# Reading a Nanobody Interface on an Mrr Domain, Mutation by Mutation

## The surface under the binder

The nanobody covers a patch of the target built from three neighboring parts. One is the glycine-rich turn at Gly80 and Gly81, which leads into Ser82 and Lys83. Another is a helix face offering Leu100, Ala103 and Arg104. The third is the stretch from Leu106 to Arg114, where an edge strand runs through Ser109, Ile110 and Arg112. The patch is therefore mixed: greasy side chains, exposed backbone and several positive charges.

The target is the Mrr domain-containing type IV restriction endonuclease protein from Aeropyrum, possibly one domain of it.

Target sequence: MATAREAFEAKKLAARYGVVGKVAAGYRMAGYEVEVVDGSPEATANFKAWRRGESLVVRVYMKSGRVPVSVVEELASASGGSKPVLVLYGSGPKLTSEVLEKARELGVSIRRFRS

The binder is a nanobody, numbered sequentially along its chain.

Starting sequence: QVQLQESGGGLVQAGGSLRLSCAASGSTLPVPRMGWYRQAPGKEREFVAGIYRSGLTLYADSVKGRFTISRDNAKNTVYLQMNSLKPEDTAVYYCAVLMLTIDKNDGVIIETPWYWGQGTQVTVSS

Computed backbone of the complex, before any changes:
């Protein structure tokens, strides 16, 4: 169970940033500190998340259809010292073999967020 | 499974240079990303520089223009050339590599764990 502070901050994230905020709230509830850097669904990267020993730069992708390779490439370039993480929201975004191979090449973590 | 061997640290005067090396062993797959982090006493570990297998480089603002990262893909070895050193660069420098595992559990499609070296001390005297 998340702390009261974590739950409060998660509610604020979800209220303020739409789908990006919902995903960020999930990280906050899991104990990460979270900073939204660009809440736009078109941003190269949406938020930073960190906790002891782990620092992430997260892109939330929500468009139905094939994920462009550029999404992975741009996220990796924007990650700095953090781990680049691509979060697919819902079942609409589709991964091609090209995207999977680019993610493996660049060390981009990929996960799907289900509601 | 991956083992990291750092070398090249030491004591140097301000304005001087050092070259760090880190060899990654225990993997037959190319390492997607290698890098350097540092930790000064009483501070959090911070990013210094990173390099992808493609040769793409990333630098912390505090070291741009002074530090150069490079890698030898055949040897899975990463290097950090540190020039124009300042006392503020004093820290333990850690080699880190971002590995690749593929695990399709609970929504995870590609997982990329970090592996860390033991660190090498760099001390810059004024």
């Amino acid at each position: 169970m998340a702390t009261a502070r974590e739950a409060f901050e998660a509610k604020k994230l979800a209220a303020r940033y739409g789908v990006v905020g919902k995903v960020a709230a999930g990280y906050r509830m899991a104990g990460y500190e979270v900073e939204v850097v660009d809440g736009s669904p078109e941003a190269t990267a949406n938020f930073k998340a960190w906790r002891r020993g782990e620092s992430l730069v997260v892109r939330v992708y929500m468009k139905s259809g094939r994920v462009p390779v550029s999404v992975v490439e741009e996220l990796a370039s924007a990650s700095g010292g953090s781990k680049p993480v691509l979060v697919l929201y819902g079942s609409g975004p589709k991964l091609t073999s090209e995207v999977l191979e680019k993610a493996r090449e660049l060390g981009v973590s990929i996960r799907r967020f289900r509601s | 499974q991956v083992q990291l061997q750092e070398s090249g640290g030491g004591l140097v005067q301000a304005g001087g240079s050092l070259r760090l090396s880190c060899a990654a062993s225990g993997s037959t797959l190319p390492v997607p990303r290698m890098g350097w982090y540092r930790q000064a006493p009483g501070k959090e570990r911070e990013f210094v520089a990173g390099i992808y297998r493609s040769g793409l480089t990333l630098y912390a603002d505090s070291v741009k223009g002074r530090f150069t990262i490079s890698r030898d893909n055949a040897k899975n070895t990463v290097y950090l050339q540190m020039n124009s050193l300042k006392p503020e660069d004093t820290a333990v420098y850690y080699c880190a590599v971002l590995m690749l595992t593929i695990d399709k559990n609970d929504g995870v499609i590609i997982e990329t764990p970090w592996y860390w070296g033991q660190g090498t001390q760099v001390t810059v005297s004024s």

Its long CDR3 loop lies along the target's edge strand, while CDR1, CDR2 and two framework residues reach the glycine turn and nearby helices. All structures and binding effects described here are computed predictions; none has been measured in a laboratory.

Each variant below is compared with the parent sequence, the best design up to that point. The starting design is the first parent.

## P32A/W114M

What happens when CDR1 Pro32 is trimmed to Ala and CDR3 Trp114 becomes the flexible, non-aromatic Met?

The variant is predicted to impair binding badly, so the parent sequence stays. In the parent, Pro32 packs against target Gly107, and Trp114 makes only marginal contact with Gly81 and Lys83. The model finds no reliable placement for the variant, so its new contacts cannot be read. The smaller Ala may simply offer less surface to Gly107, though the two mutations are not separated.

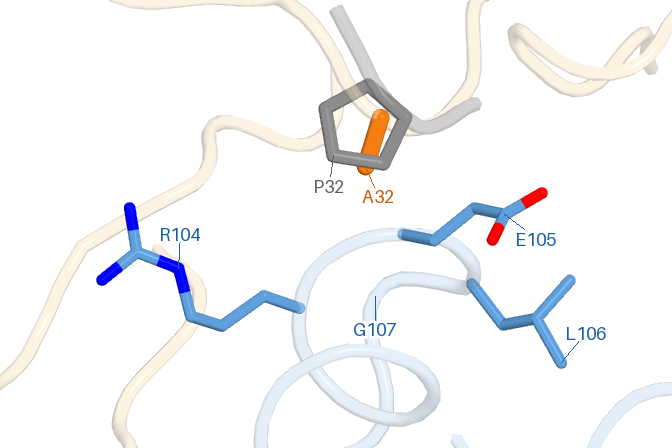
Close-up of P32A near target residues Arg104, Glu105, Leu106 and Gly107, with the old side chain gray, the new one orange and the target blue. The close-ups each come from a single predicted structure, whose polar contacts are dashed; the description keeps to bonds found in a majority of the models.

## P32A/G107D/I110Y

Pro32 again becomes Ala, while in CDR3 Gly107 gains an acidic side chain and Ile110 becomes the larger, aromatic Tyr. Does the combination help?

It underperforms the parent sequence by a wide margin in silico. The parent's Gly107 pairs backbone to backbone with target Arg112. Its Ile110 packs on Leu100, Ala103 and Ile110 of the target, and its backbone bonds to Ser109 and Ile110. No trustworthy pose emerges for the variant. Tyr's extra bulk may be hard to fit where Ile sat, but any of the three mutations could contribute.

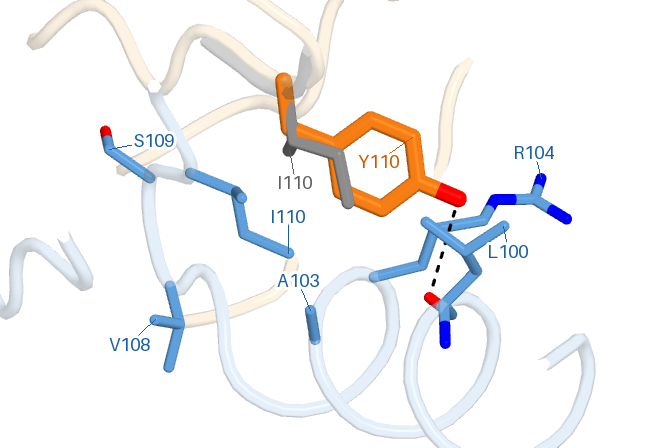
Close-up of I110Y with target residues Leu100, Ala103, Arg104, Ser109 and Ile110.

## G107E/I110Q/E111T

How does CDR3 respond to Glu at 107, Gln at 110 and Thr at 111?

Predicted affinity is far lower, and the parent sequence is kept. Ile110 sits among the target's Leu100, Ala103 and Ile110, whereas Glu111 only grazes Ser109. The variant's position is too uncertain to show which contacts survive. One likely cost is putting a polar Gln where a greasy side chain was packing, although the mutations came together.

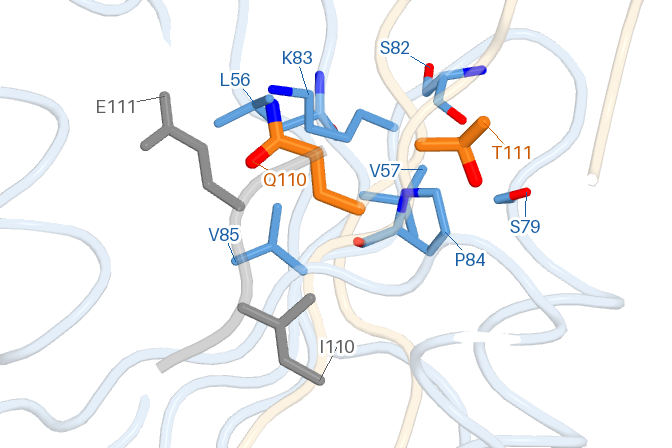
Close-up of I110Q and E111T, with the variant laid onto the earlier design's pose, near target residues Ser79, Ser82, Lys83 and Pro84.

## P32R/I109Q/T112L

Here CDR1 gains a positive charge at 32, while CDR3 exchanges Ile109 for polar Gln and Thr112 for greasy Leu. Better or worse?

Much worse, according to the predicted affinity. In the parent sequence, Ile109 packs on target Leu95 and Ile110 and pairs with Ile110 through its backbone. Thr112 packs on Gly107 and Ser109, and its backbone bonds to Lys83. The variant has no dependable modelled pose. Gln109 probably suits the greasy Leu95 and Ile110 less well than Ile, but the blame cannot be divided.

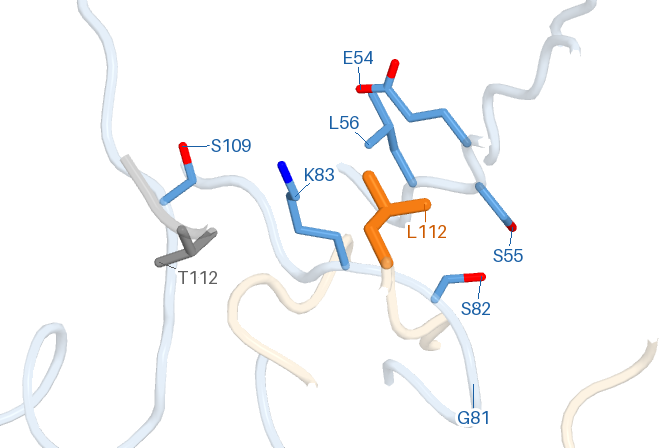
Close-up of T112L, with the variant laid onto the earlier design's pose, near target residues Gly81, Ser82, Lys83 and Ser109.

## R33D/I102D/T112Q

Can two acidic residues, at 33 in CDR1 and 102 in CDR3, work alongside a longer polar Gln at 112?

This variant is expected to reduce affinity sharply. The parent's Arg33 hydrogen-bonds to target Ser79 and to the backbone of Gly80, while Ile102 packs on Arg104. An acid at 102 might seem a natural partner for Arg104, yet the model gives no confident arrangement showing such a pairing. At 33, Asp is shorter than Arg and opposite in charge, so it may not replace the lost hydrogen bonds.

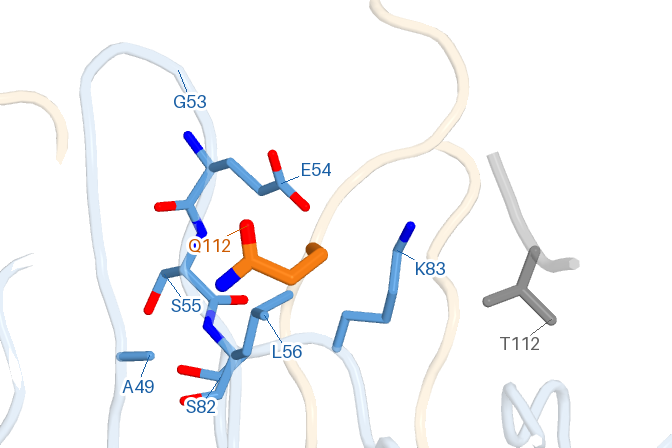
Close-up of T112Q, with the variant laid onto the earlier design's pose, near target residues Gly53, Glu54, Ser82 and Lys83.

## L100V/I110Y

What if CDR3 Leu100 is shortened to Val while Ile110 becomes Tyr?

The pair underperforms in silico, clearly though not drastically. This time the pose is readable. Val100 keeps the contact with target Arg104 and adds Gly107. Tyr110 keeps the packing and backbone bonds of Ile110, adds packing on Arg104, and its side chain hydrogen-bonds to the backbone of Leu100. Pro32, however, lets go of Gly107. That loss may matter, but the contacts as a whole do not explain the lower ranking.

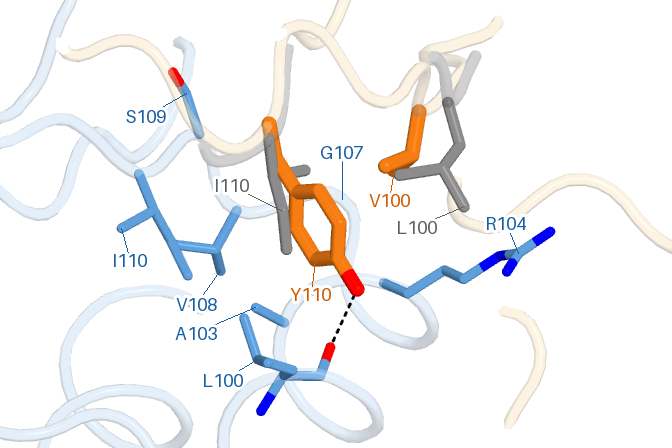
Close-up of I110Y and L100V with target residues Leu100, Ala103, Arg104, Gly107 and Ile110.

## R33Q/G107S

Arg33 loses its charge and some length on becoming Gln, and Gly107 gains the small polar side chain of Ser. Is this milder exchange tolerated?

The variant is predicted to impair binding heavily, leaving the parent sequence unchanged. Arg33 had bonded to target Ser79 and the backbone of Gly80, and Gly107 had paired with Arg112. No firm placement is available for either new residue. Gln, though still polar, may be too short to replace Arg33's reach; the part played by Ser107 remains open.

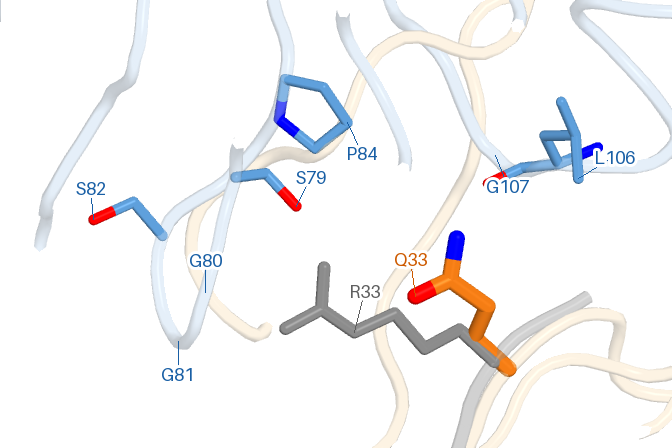
Close-up of R33Q, with the variant laid onto the earlier design's pose, near target residues Ser79, Gly80, Gly81 and Gly107.

## L100V/G107D

Val returns at 100, now joined by Asp at 107. How does this CDR3 pair compare?

It outperforms the parent sequence in silico, and both mutations are carried forward. Val100 still packs on target Arg104, as Leu100 did. Asp107 preserves the backbone pairing with Arg112 and adds a salt bridge to Arg114. Opposite charges offer a reasonable explanation for the gain, but neither mutation has been tested alone. G107D also appeared in the poorly ranked P32A/G107D/I110Y, so it does not rescue every combination.

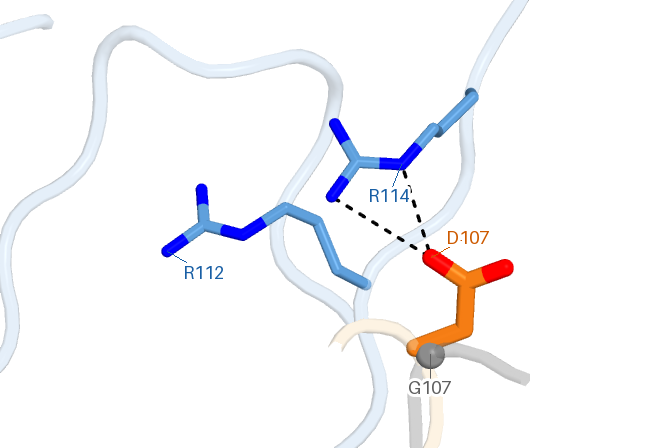
Close-up of G107D with target residues Arg112 and Arg114.

## L98A/E111Q/T112V

Three CDR3 mutations join the new parent sequence: Leu98 shrinks to Ala, Glu111 loses its charge as Gln, and Thr112 becomes the similarly sized but nonpolar Val. What is their combined effect?

Predicted affinity is higher, and all three are kept. Ala98 gives up Leu98's packing on target Gly107, and Gln111 remains at the margin near Ser109. Val112 keeps packing on Gly107 and Ser109, and its backbone now bonds to Ser109 instead of Lys83. Elsewhere, Trp114 settles against Ser82 and Lys83, while Leu58 loses Gly80 and Ile102 loses Arg104. The better Trp114 packing may help offset those losses; which mutation brings it about is unresolved.

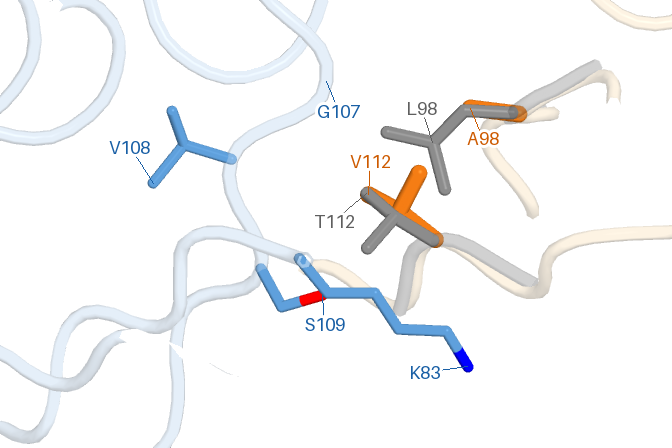
Close-up of T112V and L98A with target residues Lys83, Gly107, Val108 and Ser109.

## P32A/I110Y/V112P

With the updated parent sequence, can Ala32, Tyr110 and a rigid Pro112 be accommodated together?

The predicted loss of affinity is large. Pro32 now packs on target Leu106 and Gly107, Ile110 on Leu100 and Ile110, and Val112 on Gly107 and Ser109. The variant's pose is unreliable, hiding what replaces them. Pro restricts the backbone, which may disturb the strand-side contacts around 112, but the other mutations confound that reading.

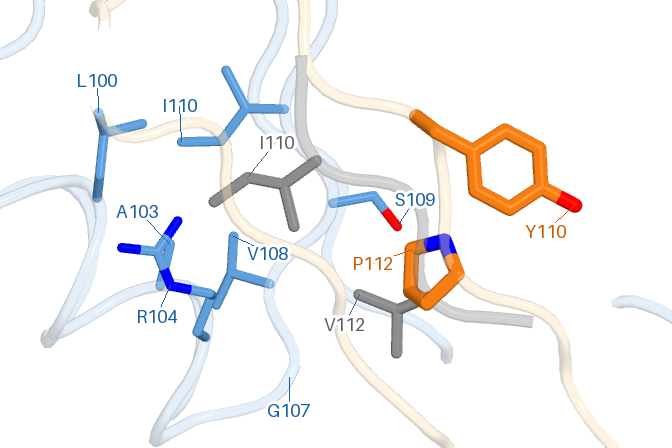
Close-up of I110Y and V112P, with the variant laid onto the earlier design's pose, near target residues Leu100, Arg104, Gly107, Ser109 and Ile110.

## L58D/I110Y/P113R

What follows from an acid at CDR2 position 58, Tyr at 110 and a positive charge at 113?

The variant falls far behind the parent sequence in silico. Neither Leu58 nor Pro113 holds a steady target contact in the parent, whereas Ile110 packs on Leu100 and Ile110 and pairs with Ile110's backbone. The modelled placement is not secure enough to inspect. Replacing Ile110 disturbs the one established contact site here, a plausible but unproven source of trouble.

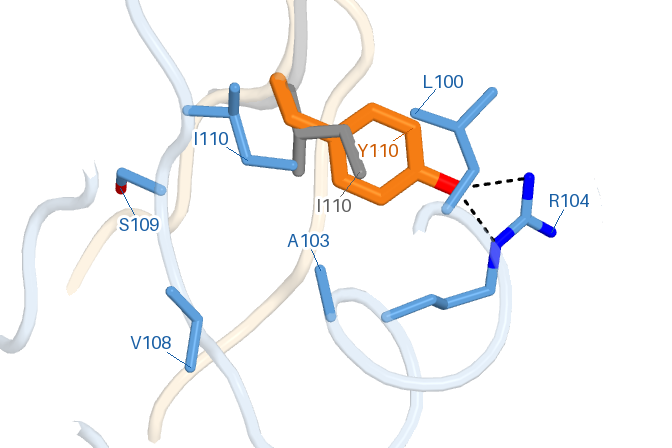
Close-up of I110Y with target residues Leu100, Ala103, Arg104, Val108 and Ile110.

## I110Y/V112N/P113R

Does Tyr110 fare differently when Asn replaces Val112 and Arg replaces Pro113?

Binding is again predicted to be strongly impaired. The parent's Val112 packs on target Gly107 and Ser109 and bonds to Ser109 through its backbone. No clear pose shows whether Asn112 can do likewise. Its polar side chain may be a poorer packing partner than Val, but all three mutations remain possible contributors.

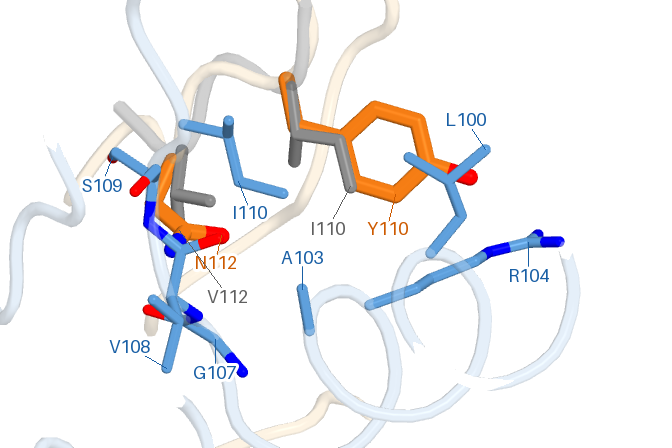
Close-up of I110Y and V112N with target residues Leu100, Arg104, Gly107, Ser109 and Ile110.

## Y52K/D107Y/I109M

Consider a change of character at three positions: aromatic to positive at CDR2 Tyr52, acidic to aromatic at Asp107, and branched to flexible at Ile109. Is the interface improved?

It is not: the variant is expected to reduce affinity greatly. In the parent sequence, Tyr52 packs on target Leu106, Asp107 forms the salt bridge to Arg114, and Ile109 packs on Leu95 and Ile110. The model cannot place the variant with confidence. Tyr107 has no negative charge to offer Arg114, which may account for part of the loss.

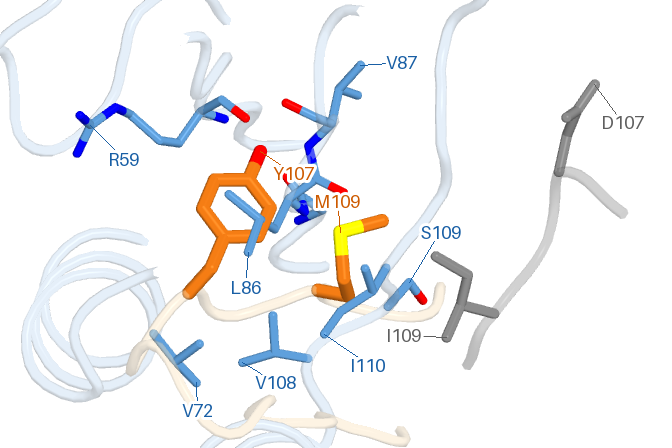
Close-up of I109M and D107Y, with the variant laid onto the earlier design's pose, near target residues Arg59, Val108, Ser109 and Ile110.

## P32A/V112N

Without any change at 110, how do Ala32 and Asn112 perform?

They rank far below the parent sequence in predicted affinity. Pro32 had packed on target Leu106 and Gly107, with Val112 close by on Gly107 and Ser109. Since the variant lacks a dependable pose, its remaining contacts are unknown. Both replacements may weaken nonpolar packing around Gly107, one through smaller size and the other through polarity.

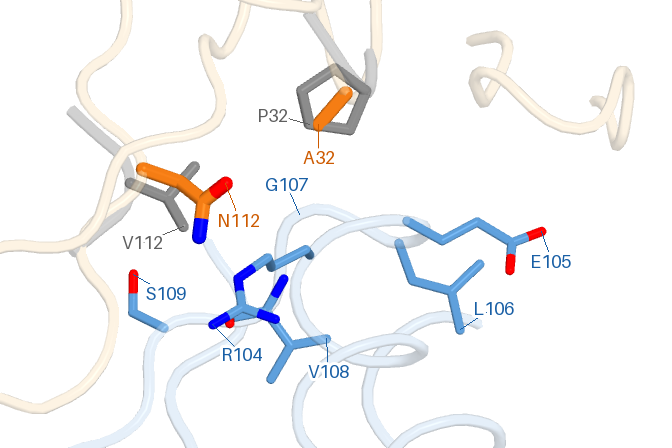
Close-up of V112N and P32A with target residues Leu106, Gly107, Val108 and Ser109.

## I110Y/P113R

What does Tyr110 do when only P113R accompanies it?

Predicted affinity is much lower, even though the contacts look generous. Tyr110 keeps the backbone pairing with target Ile110, packs on Leu100, Ala103, Arg104 and Ile110, and bonds through its side chain to Leu100's backbone. Arg33 regains Ser79, while Phe47 and Leu58 pack on Gly80. Arg113 touches nothing steadily. These contacts do not explain the poor result, and P113R cannot be excluded as a cause.

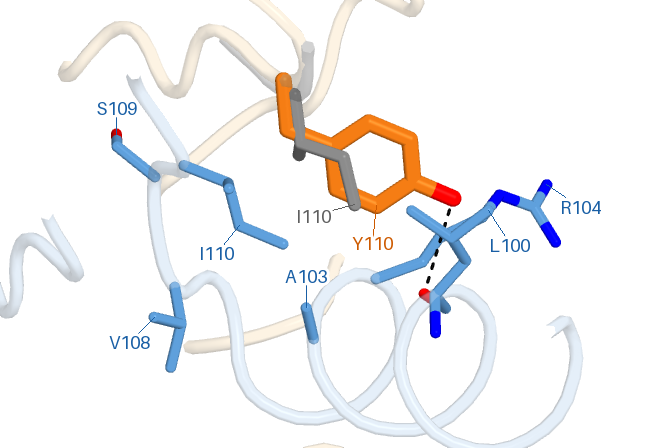
Close-up of I110Y with target residues Leu100, Ala103, Arg104, Ser109 and Ile110.

## D107E/I109T/I110Y

Glu107 keeps the acid but lengthens it, Thr109 is smaller and more polar than Ile, and Tyr returns at 110. Does keeping the charge suffice?

No; the variant is predicted to bind far less well. The parent's Asp107 pairs with target Arg112 and forms a salt bridge with Arg114, while Ile109 packs on Leu95 and Ile110. No reliable pose reveals whether Glu107 still reaches Arg114. Thr109 probably provides less nonpolar surface for Leu95 and Ile110, though its effect is not isolated.

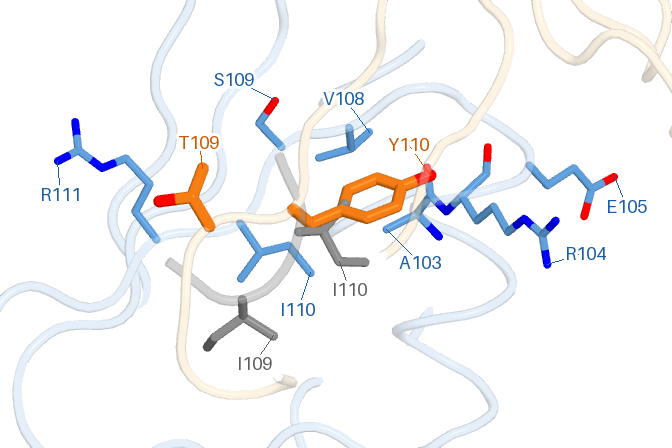
Close-up of I110Y and I109T with target residues Ala103, Arg104, Ser109 and Ile110.

## T57A/N105D/I110Y

If Tyr110 comes with mutations at CDR2 Thr57 and CDR3 Asn105, neither of which steadily touches the target, what results?

The variant trails the parent sequence by a large margin in silico. Ala57 and Asp105 remain without steady contacts. Tyr110 keeps the backbone pairing with target Ile110 but packs on Ala103 and Arg104 instead of Leu100 and Ile110, and Val112 loses its packing on Ser109. Those losses may contribute. They are not a full account, since I110Y/P113R kept Leu100 and also ranked far lower.

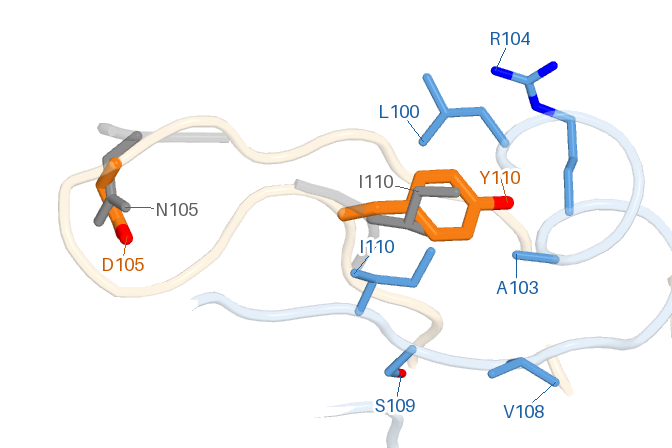
Close-up of I110Y and N105D with target residues Leu100, Ala103, Arg104, Ser109 and Ile110.

## V112N/P113R

With Ile110 left in place, can Asn112 and Arg113 improve the loop?

The pair is predicted to impair binding severely. Asn112 keeps its backbone bond to target Ser109 and packing on Gly107, and its side chain gains hydrogen bonds to the backbone of Gly107 and Val108. It loses packing on Ser109. Arg33 regains Ser79, Phe47 packs on Gly80, and Arg113 makes no steady contact. The added hydrogen bonds evidently do not secure a better prediction, and the contacts leave the size of the drop unexplained.

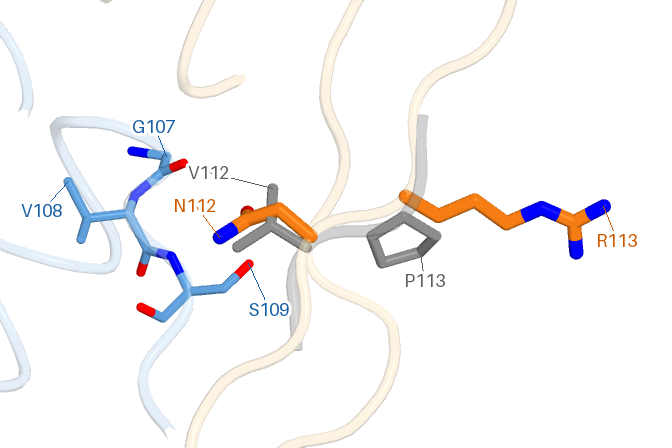
Close-up of V112N and P113R with target residues Gly107, Val108 and Ser109.

## The best design

The best design combines L98A, L100V, G107D, E111Q and T112V. Its predicted affinity is far higher than that of the starting design, and its modelled interface is confident.

Final sequence: QVQLQESGGGLVQAGGSLRLSCAASGSTLPVPRMGWYRQAPGKEREFVAGIYRSGLTLYADSVKGRFTISRDNAKNTVYLQMNSLKPEDTAVYYCAVAMVTIDKNDDVIIQVPWYWGQGTQVTVSS

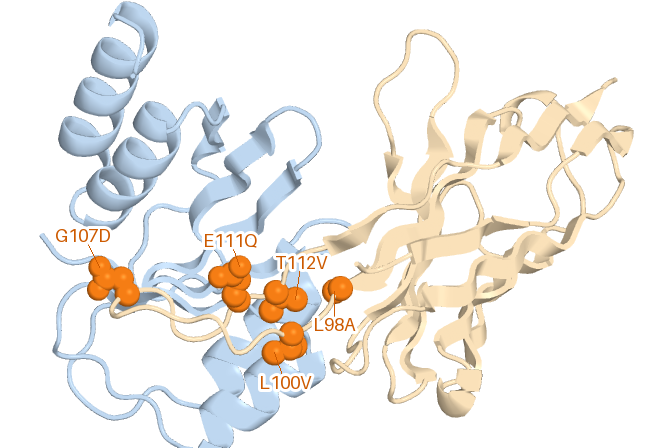
The whole final complex, with the target pale blue, the binder pale orange and the side chains that differ from the start shown as orange spheres.

## What this target wants from a binder

The predictions favor a CDR3 that runs along the target's edge strand. Ile109 and Ile110 carry its center, pairing with target Ile110 through their backbones and packing on Leu95 and Leu100. Keep them branched and greasy: Gln, Met and Thr at 109, and Gln and Tyr at 110, appear only in variants that rank lower. Tyr110 is a useful warning, because it can gain contacts without gaining predicted affinity.

At 107, Asp suits the target's Arg114 and is part of the best design. Glu, Ser and Tyr appear only in losing combinations, so charge alone may not be enough. At 112, the predictions favor compact, nonpolar Val against Gly107 and Ser109; Leu, Gln, Asn and Pro all accompany large losses. Val100 is compatible with packing on Arg104.

Around this core, the safer choices are Pro32 against Leu106 and Gly107, Arg33 at the glycine turn, Tyr52 on Leu106, and Trp114 beside Ser82 and Lys83. Avoid shortening Arg33 or reversing its charge, and be wary of Arg at 113, which never secures a visible contact and always accompanies a large predicted loss.

These lessons keep a common doubt: every variant combined mutations, so no single one has a proven effect of its own, even within the predictions.